Stepwise mutation of a nanobody against an antibiotic biosynthesis monooxygenase

The target was an antibiotic biosynthesis monooxygenase from Gammaproteobacteria.

Target sequence: MIKVLIERQIAEGLAHYYDCTIRRVIHSVNEAPGCLGGESLKETGNSHRRIILSKWDRLVDWQAWYASDERRRVLTEIGPLLESSERITILEAMH

Starting nanobody, numbered sequentially along the chain: QVQLVESGGGPVEAGGSLRLSCAASGRTFLKLNVAWFRQAPGKEREFLSVLSSDGTIVSIADSVKGRFTMSRDPAKITVYLQMNGLKPEDTAVYYCAAFSYRDDGPTNTLILSKDWGQGTQVTVSS

Predicted structure:
């Protein structure tokens, strides 16, 4: 089992639109093979920073989603709303 | 590098139509996704729509759905925003931006034409 951390900075004035867009498209990610669920989080003190923490059964399941046309479509929808490139960190438990 | 120029704005009566253009000099533009935004004085920037490089409208804001659409003319290296049924609340400066994600494996690189220029003014009278 792995966790994937995604950090995004949203452009000025577009946070509400980003949040609505994510709510609409989240079902595609949740239906991806090997996706075990996730959270969409706001950074305390930074109203335009969003963090997604998701869990995946195997690294190969995440890699398949990462390379998918559906993910690229999601990126095309949210790309205009972002200030900069997203950061992706792949994590595993220490215990 | 992609330089974009918006044009086609102007005064129009309520219920009327306008077609805005987003033009670039390089054929690289044909491979980019293009988005339209608008901003009225004293308001936050509003996202309107995004057209994928393959010609598919990927997203459109509820406030303009059914009235606005996007298209592309590859021969003129131009993307259009067709605005129908215009209302006074559509009065704003309209901006385009182009972007893509680099498909090189472990990281996404967002490529944006980010120079928010003068835009094109649309003024809808009642």
């Amino acid at each position: 089992m792995i966790k994937v951390l995604i950090e995004r900075q949203i452009a000025e004035g577009l946070a509400h639109y980003y949040d609505c867009t994510i709510r609409r498209v989240i079902h595609s990610v949740n239906e991806a093979p090997g996706c075990l669920g996730g959270e969409s989080l706001k950074e305390t003190g930074n109203s335009h920073r969003r963090i997604i923490l998701s869990k995946w059964d195997r690294l190969v399941d995440w890699q398949a989603w990462y390379a998918s046309d559906e993910r690229r479509r999601v990126l095309t929808e949210i790309g205009p709303l972002l200030e900069s490139s997203e950061r992706i960190t792949i994590l595993e438990a220490m215990h | 590098q992609v330089q974009l120029v918006e044009s086609g704005g102007g005064p129009v009566e309520a219920g009327g139509s306008l077609r805005l253009s987003c033009a670039a000099s390089g054929r690289t533009f044909l491979k980019l996704n293009v988005a339209w935004f608008r901003q009225a004085p004293g308001k936050e920037r509003e996202f309107l729509s995004v057209l994928s490089s393959d010609g598919t409208i990927v997203s459109i804001a509820d406030s303009v759905k059914g009235r606005f659409t996007m298209s592309r003319d590859p021969a003129k290296i131009t993307v259009y925003l067709q605005m129908n049924g215009l209302k006074p609340e559509d009065t704003a400066v309209y901006y385009c931006a182009a972007f893509s994600y680099r498909d090189d494996g472990p990281t996404n690189t967002l490529i944006l034409s980010k120079d928010w220029g003068q835009g094109t003014q649309v003024t809808v009278s009642s």

All structures and binding effects described here were computed, and none was measured.

Step 1. The starting binder received Asn33Gln in CDR1 and Thr107Val and Leu110Ile in CDR3. Asn33 had rested on target Thr76, Thr107 had grazed target Tyr66, and the Leu110 backbone had hydrogen-bonded to target Ser85. Predicted binding was far weaker, and the mutations were dropped. The model could not place the variant reliably, so no contact explained which change was responsible.

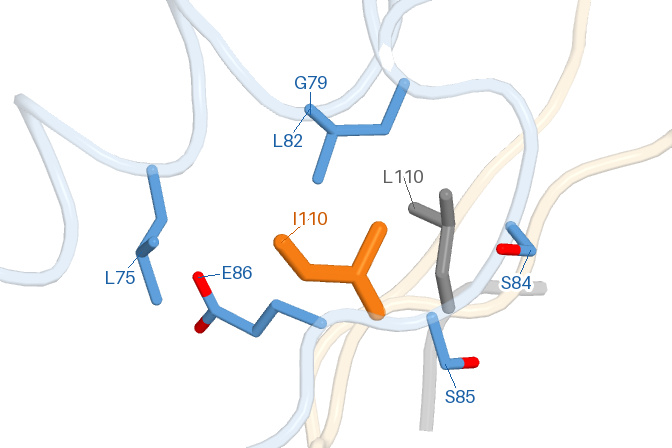
Leu110Ile near target Leu75, Ser85 and Glu86, with the old side chain gray, the new one orange and target residues blue. Here and below, any dashes link polar atoms that lie close in one sampled model; the text goes by what most predictions agree on, which may be fewer bonds.

Step 2. Val58Ala shortened a CDR2 side chain lying against target Thr76 and Glu77, while Lys114Glu reversed a CDR3 charge at the fringe of the interface. The variant was more likely to bind, by the model, and became the best design so far. Neither new residue kept a steady contact, but binder Ile57 settled onto target Arg73 and Thr76, and binder Asp103 hydrogen-bonded to target Tyr66. The smaller alanine may have let CDR2 reseat, although its effect was not isolated.

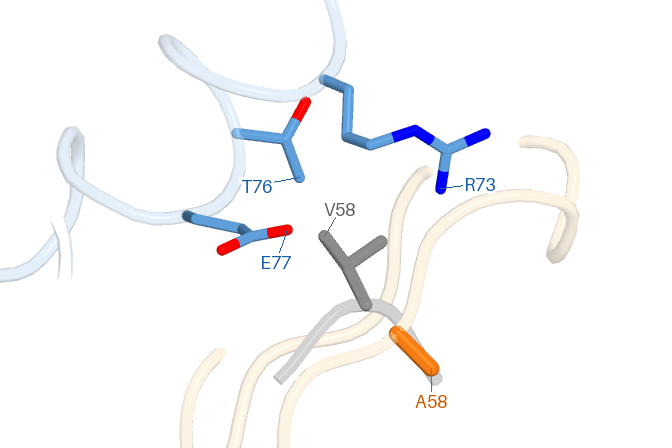
Val58Ala beside target Arg73, Thr76 and Glu77.

Step 3. Tyr101Trp enlarged a CDR3 ring that had packed against target Leu75. Predicted binding strengthened, and the mutation was kept. Tryptophan covered target Leu75, Gly79 and Leu82 and hydrogen-bonded to the Leu75 backbone, while binder Asn108 and Leu110 paired backbones with target Ile88 and Glu86. The indole probably suited this helix because it offered both a broad nonpolar face and an NH donor.

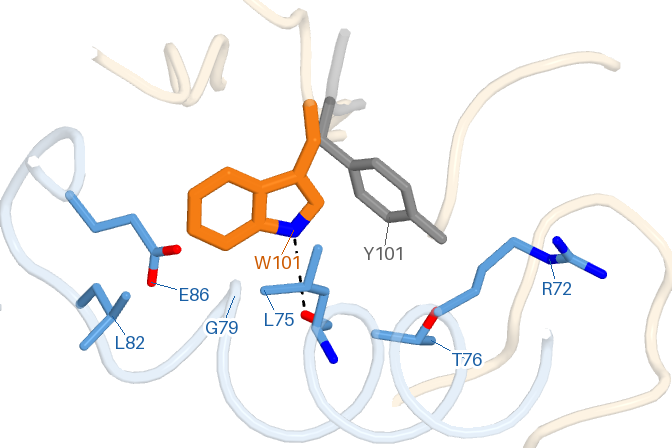
Tyr101Trp among target Leu75, Gly79, Leu82 and Glu86.

Step 4. Phe99Tyr added a hydroxyl to a CDR3 ring lying over target Thr76, Gly79 and Pro80. Alongside it, Glu114Lys restored the original residue where glutamate had only brushed target Gly79 and Pro80. The model judged binding more likely, and both were carried forward. Tyr99 retained the packing and added a hydrogen bond to the target Thr76 backbone, and binder Pro106 and Asn108 paired with target Ile88 and Glu86. Lys114 made little contact, so the hydroxyl was a plausible but unproven source of the gain.

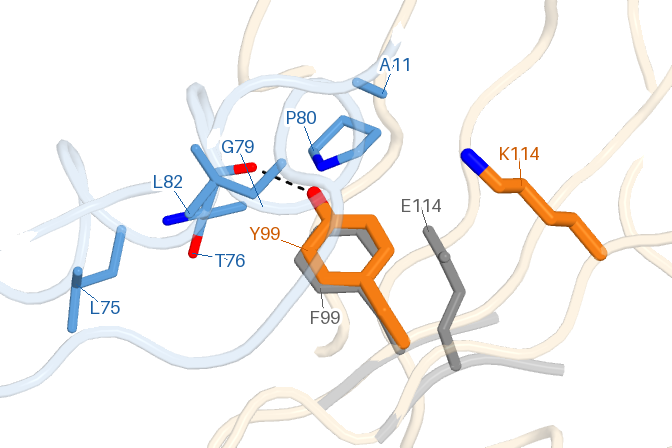
Phe99Tyr and Glu114Lys with target Ala11, Thr76, Gly79, Pro80 and Leu82.

Step 5. Ser59Gly in CDR2 and Thr107Pro in CDR3 replaced residues that lightly touched target Glu77 and target Ser85 to Arg87, respectively. Against the best design so far, predicted binding was much weaker. The pose shifted, Pro107 met target Ala67, and binder Trp101 lost its hydrogen bond and its hold on target Gly79 and Leu82. Glycine loosens a backbone and proline constrains it, so either could have reshaped a loop.

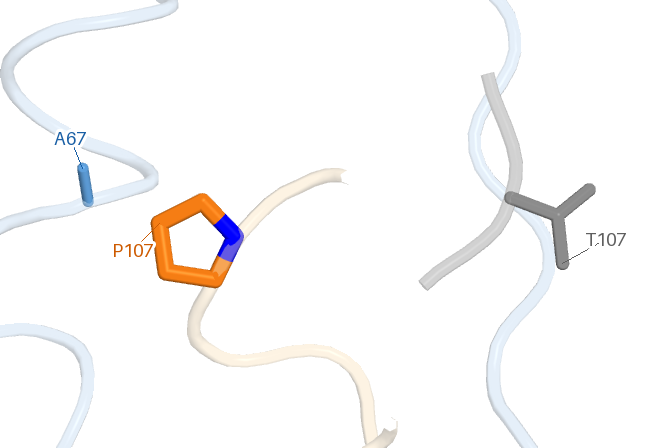
Thr107Pro near target Ala67, with the old binder laid onto the new pose.

Step 6. Tyr99Phe removed the binder hydroxyl bonded to target Thr76, and Asn108Ser shortened a residue that held target Glu86 through both backbone and side chain. This pair was less likely to bind, by the model, and was discarded. Phe99 still packed but made no hydrogen bond, Ser108 turned to target Arg71, and binder Pro106 lost its pairing with target Ile88. Either the missing helix bond or the lost strand pairing may have mattered.

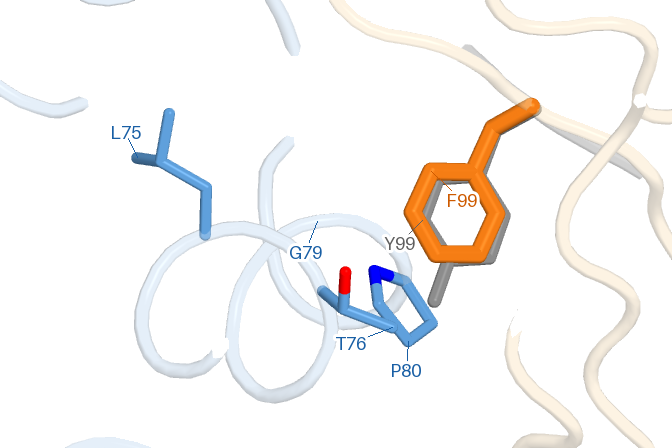
Tyr99Phe over target Thr76, Gly79 and Pro80.

Step 7. Tyr99Arg exchanged the binder's ring on target Thr76, Gly79 and Pro80 for a flexible cation, and Lys114Thr altered a residue just reaching target Ala11 and Leu82. Predicted binding fell sharply, and neither was kept. No dependable pose emerged. Arginine may have been a poor cover for this uncharged patch, though the threonine could also have contributed.

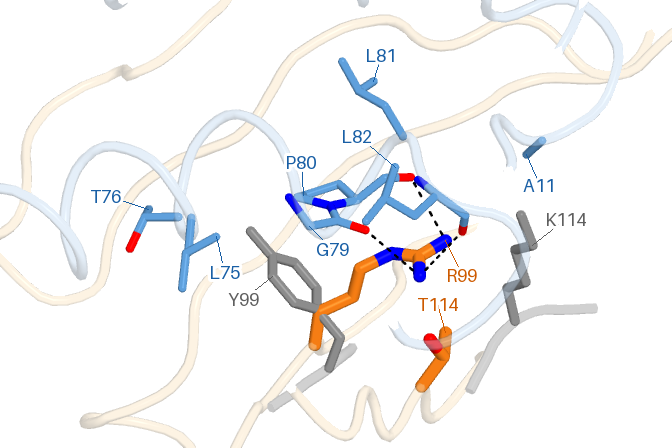
Tyr99Arg and Lys114Thr with target Ala11, Thr76, Gly79, Pro80 and Leu82.

Step 8. Ser59Phe and Thr109Leu put larger, nonpolar side chains where the binder had skimmed target Glu77 and Ser85. The model rated the variant far less likely to bind, and it was set aside. Phe59 packed on target Glu77, while Leu109 remained marginal. Binder Val50 left target Pro80 and binder Trp101 lost its hydrogen bond, suggesting that added bulk at the edges had disturbed the centre.

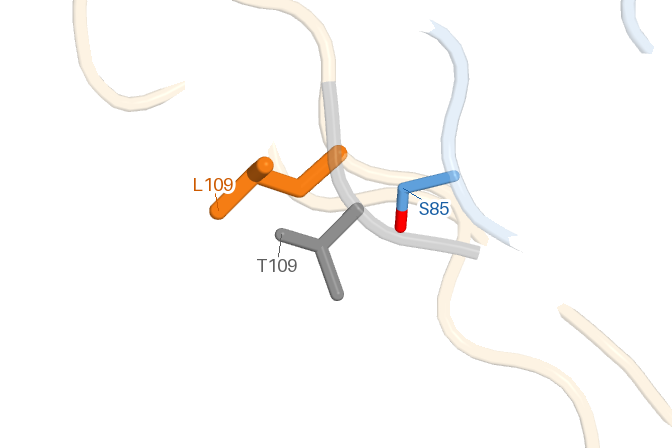
Thr109Leu beside target Ser85.

Step 9. In CDR3, Pro106Ser replaced a residue that packed on target Arg87 and paired with target Ile88. Leu110Gly removed a side chain resting on target Gly79 and Ser84. Predicted binding was essentially unchanged, and the best design so far stood. The Ser106 backbone bonded to target Tyr66, and Gly110 took over the pairing with target Glu86 from binder Asn108. The loop seemed to have traded contacts for others of similar value.

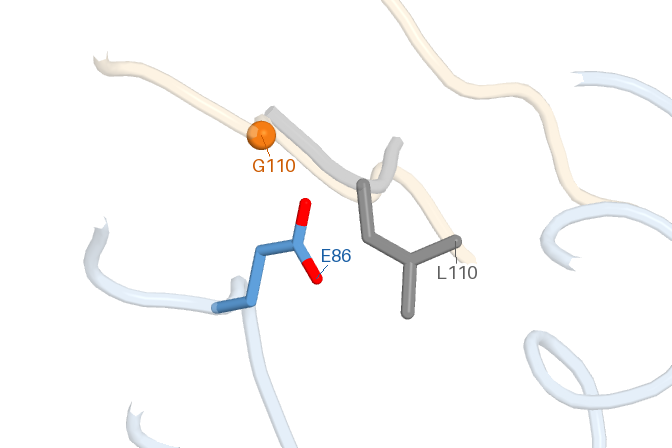
Leu110Gly next to target Glu86, with the old binder laid onto the new pose.

Step 10. Tyr99Val alone put a short, branched side chain in place of the binder's ring over target Thr76, Gly79 and Pro80. Binding became far less likely, by the model, so tyrosine stayed. The variant had no trustworthy pose. Nonpolar character was apparently insufficient without the reach and flat face of a ring.

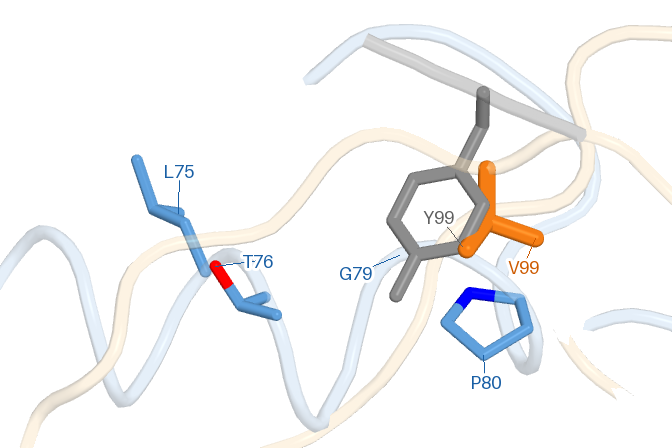
Tyr99Val near target Thr76, Gly79 and Pro80, with the variant laid onto the earlier design's pose.

Step 11. Ser52Leu and Ser59Arg enlarged CDR2 residues in slight contact with target Arg72 and Thr76, and with target Glu77, respectively. Asp103Met replaced the CDR3 carboxylate bonded to target Tyr66. Much weaker binding was predicted, and all three were rejected. The nanobody docked differently, with Leu52 on target Leu14 and Tyr17, Arg59 on target Gly13, and Met103 on target Arg72 and Leu75. Crowding in CDR2 or the lost polar anchor could have displaced it.

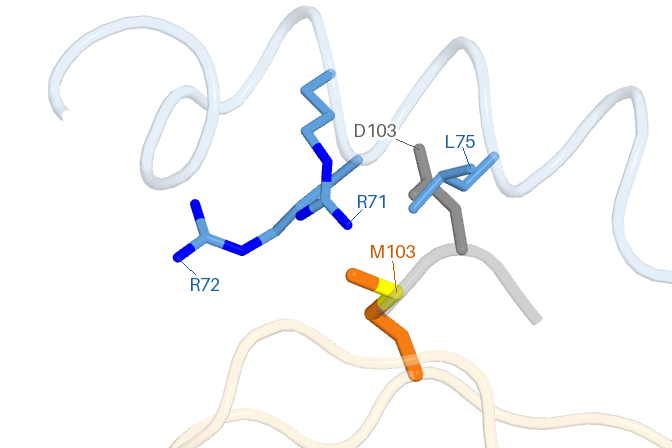
Asp103Met near target Arg71, Arg72 and Leu75, with the old binder laid onto the new pose.

Step 12. Tyr99Asn substituted a small amide for the binder residue that covered target Gly79 and Pro80 and bonded to target Thr76. Predicted binding dropped steeply, and the mutation was abandoned. Again the model found no reliable placement. As with valine, the missing ring was the likely cause, and an ability to hydrogen-bond did not compensate.

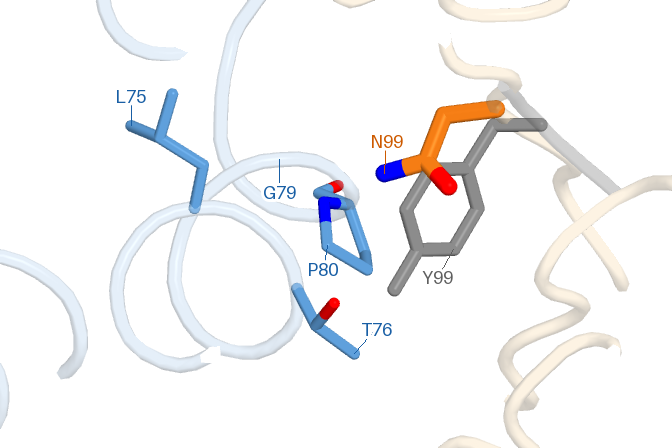
Tyr99Asn by target Thr76, Gly79 and Pro80.

Step 13. Asn108Gln lengthened by one methylene the binder residue bonded to target Glu86. The model made this variant less likely to bind, and asparagine was retained. Gln108 engaged target Tyr66 and Arg71 instead, and the pairing of binder Pro106 with target Ile88 disappeared. Since the amide was preserved, side-chain length appeared to matter for keeping CDR3 along the strand.

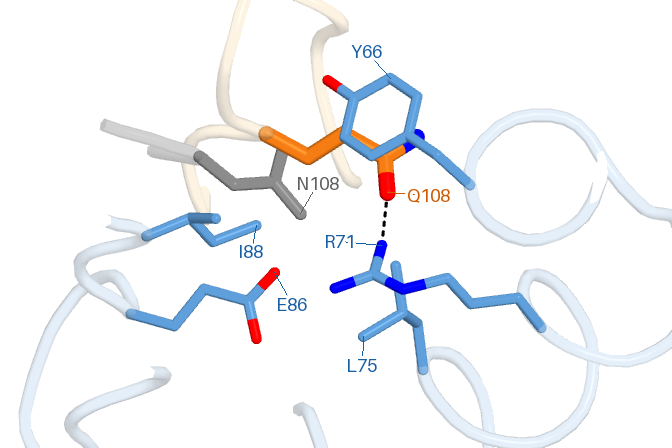
Asn108Gln among target Tyr66, Arg71, Glu86 and Ile88.

Step 14. Asn108Trp placed an indole at the same binder position against target Glu86. Predicted binding was far weaker than for the best design so far. Trp108 made only a backbone hydrogen bond to target Tyr66, and binder Tyr99 and Trp101 lost part of their grip on the helix. Serine, glutamine and tryptophan had all lost the Glu86 contact, which suggested a close fit for asparagine.

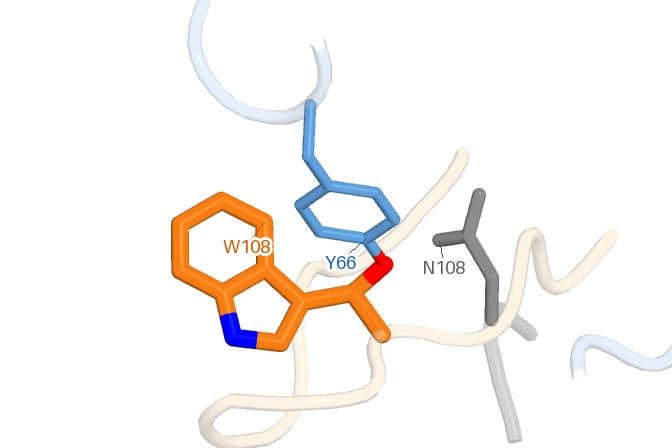
Asn108Trp near target Tyr66, with the old binder laid onto the new pose.

Step 15. Tyr99Phe and Trp101Leu changed the binder residues bonded to the backbones of target Thr76 and Leu75, while Leu112Ile altered one that grazed target Leu82. By the model, binding was much less likely, and the set was dropped. Both helix hydrogen bonds vanished, Leu101 touched only target Arg72 and Leu75, and binder Pro106 and Asn108 lost their strand pairing. New packing of Ile112 on target Leu82 and Ser84 apparently could not offset these losses.

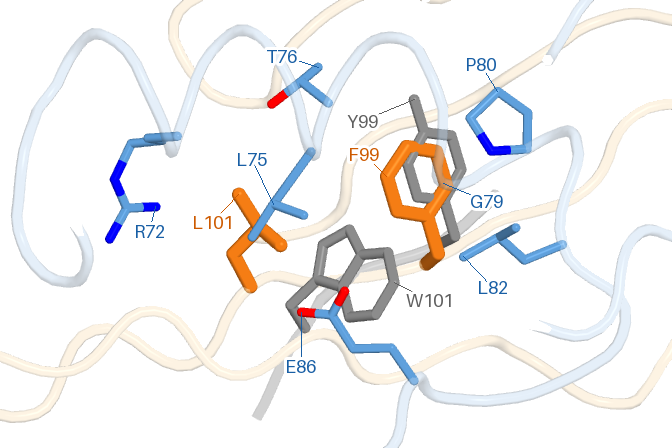
Tyr99Phe and Trp101Leu with target Arg72, Leu75, Thr76, Gly79 and Pro80.

Step 16. Pro106Arg introduced a long, charged side chain where the binder met target Arg87 and Ile88. Predicted binding stayed about level, and the mutation was not adopted. Arg106 made no lasting contact, and binder Leu110 replaced binder Asn108 as the backbone partner of target Glu86. Position 106 seemed tolerant, perhaps because other residues could hold the strand.

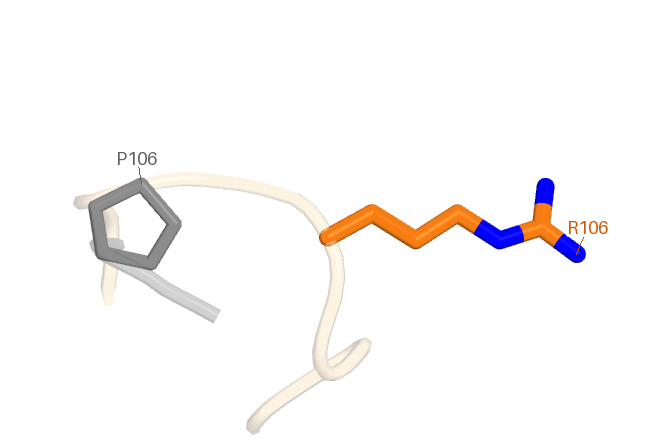
Pro106Arg, with the old binder laid onto the new pose and no target residue close enough to be drawn.

Step 17. Val50Thr changed a CDR2 residue on target Pro80, and Pro106Asp changed the CDR3 partner of target Arg87 and Ile88. Leu110Asn replaced a residue that packed on target Gly79 and Ser84 and bonded to Ser85. The combination gave stronger predicted binding and became the best design so far. Thr50 stayed on Pro80 and Asp106 had no steady contact. Asn110 bonded to target Glu86 through backbone and side chain, while binder Asn108 moved to pair with target Ile88. This new register plausibly helped, though no mutation was tested alone.

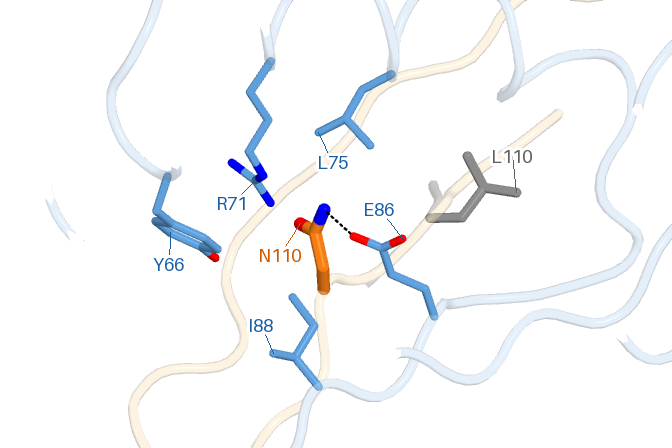
Leu110Asn among target Leu75, Glu86 and Ile88, with the old binder laid onto the new pose.

Step 18. Trp101Leu and Leu112Ile were applied to this new background. Trp101 had spanned target Leu75, Gly79, Leu82 and Glu86, and Leu112 had packed on target Gly79, Leu82 and Ser84 and bonded to Ser85. The variant was less likely to bind, by the model, and was discarded. Leu101 reached only Leu75, Ile112 lost steady contact, and binder Asn110 lost its backbone pairing with Glu86. Reduced coverage at either position may have loosened the loop.

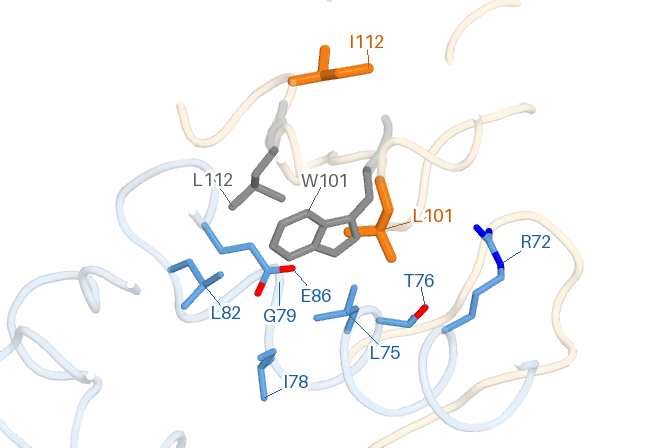
Trp101Leu and Leu112Ile with target Leu75, Gly79, Leu82 and Glu86.

The best design overall came from step 17 and carried Val50Thr, Val58Ala, Phe99Tyr, Tyr101Trp, Pro106Asp and Leu110Asn. Its modelled interface was confident, and its predicted binding was far stronger than that of the starting nanobody.

Final sequence: QVQLVESGGGPVEAGGSLRLSCAASGRTFLKLNVAWFRQAPGKEREFLSTLSSDGTIASIADSVKGRFTMSRDPAKITVYLQMNGLKPEDTAVYYCAAYSWRDDGDTNTNILSKDWGQGTQVTVSS

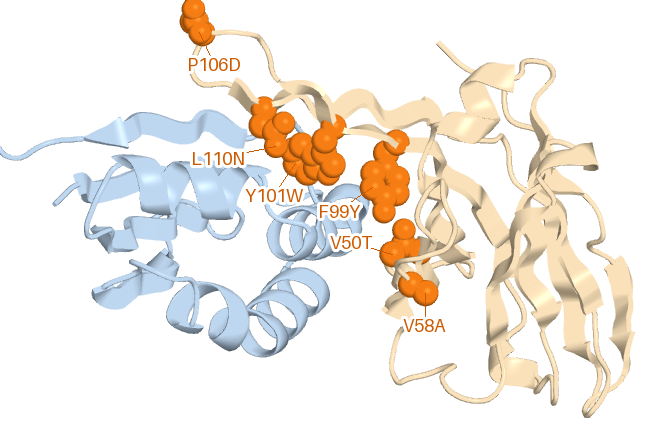
The final complex, with the target pale blue, the binder pale orange and side chains that differ from the start as orange spheres.

The predictions favored aromatic cover over the target helix from Leu75 to Pro80, with binder Tyr99 and Trp101 each also hydrogen-bonding to its backbone. Binder Ala35, Phe37, Phe47 and Thr50 surrounded target Pro80, Ile57 rested on target Arg73 and Thr76, and Asp103 bonded to target Tyr66, although none of these was varied alone. Along the target strand, the model favored asparagines at binder positions 108 and 110 for pairing with Ile88 and Glu86, with binder Leu112 packed beside target Leu82. Binder position 106 accepted varied side chains. The predictions argued against losing the ring at 99 or enlarging Asn108. Less certainly, because other mutations accompanied them, they disfavored leucine at 101 and replacing the small Ser59 with glycine or a bulky residue.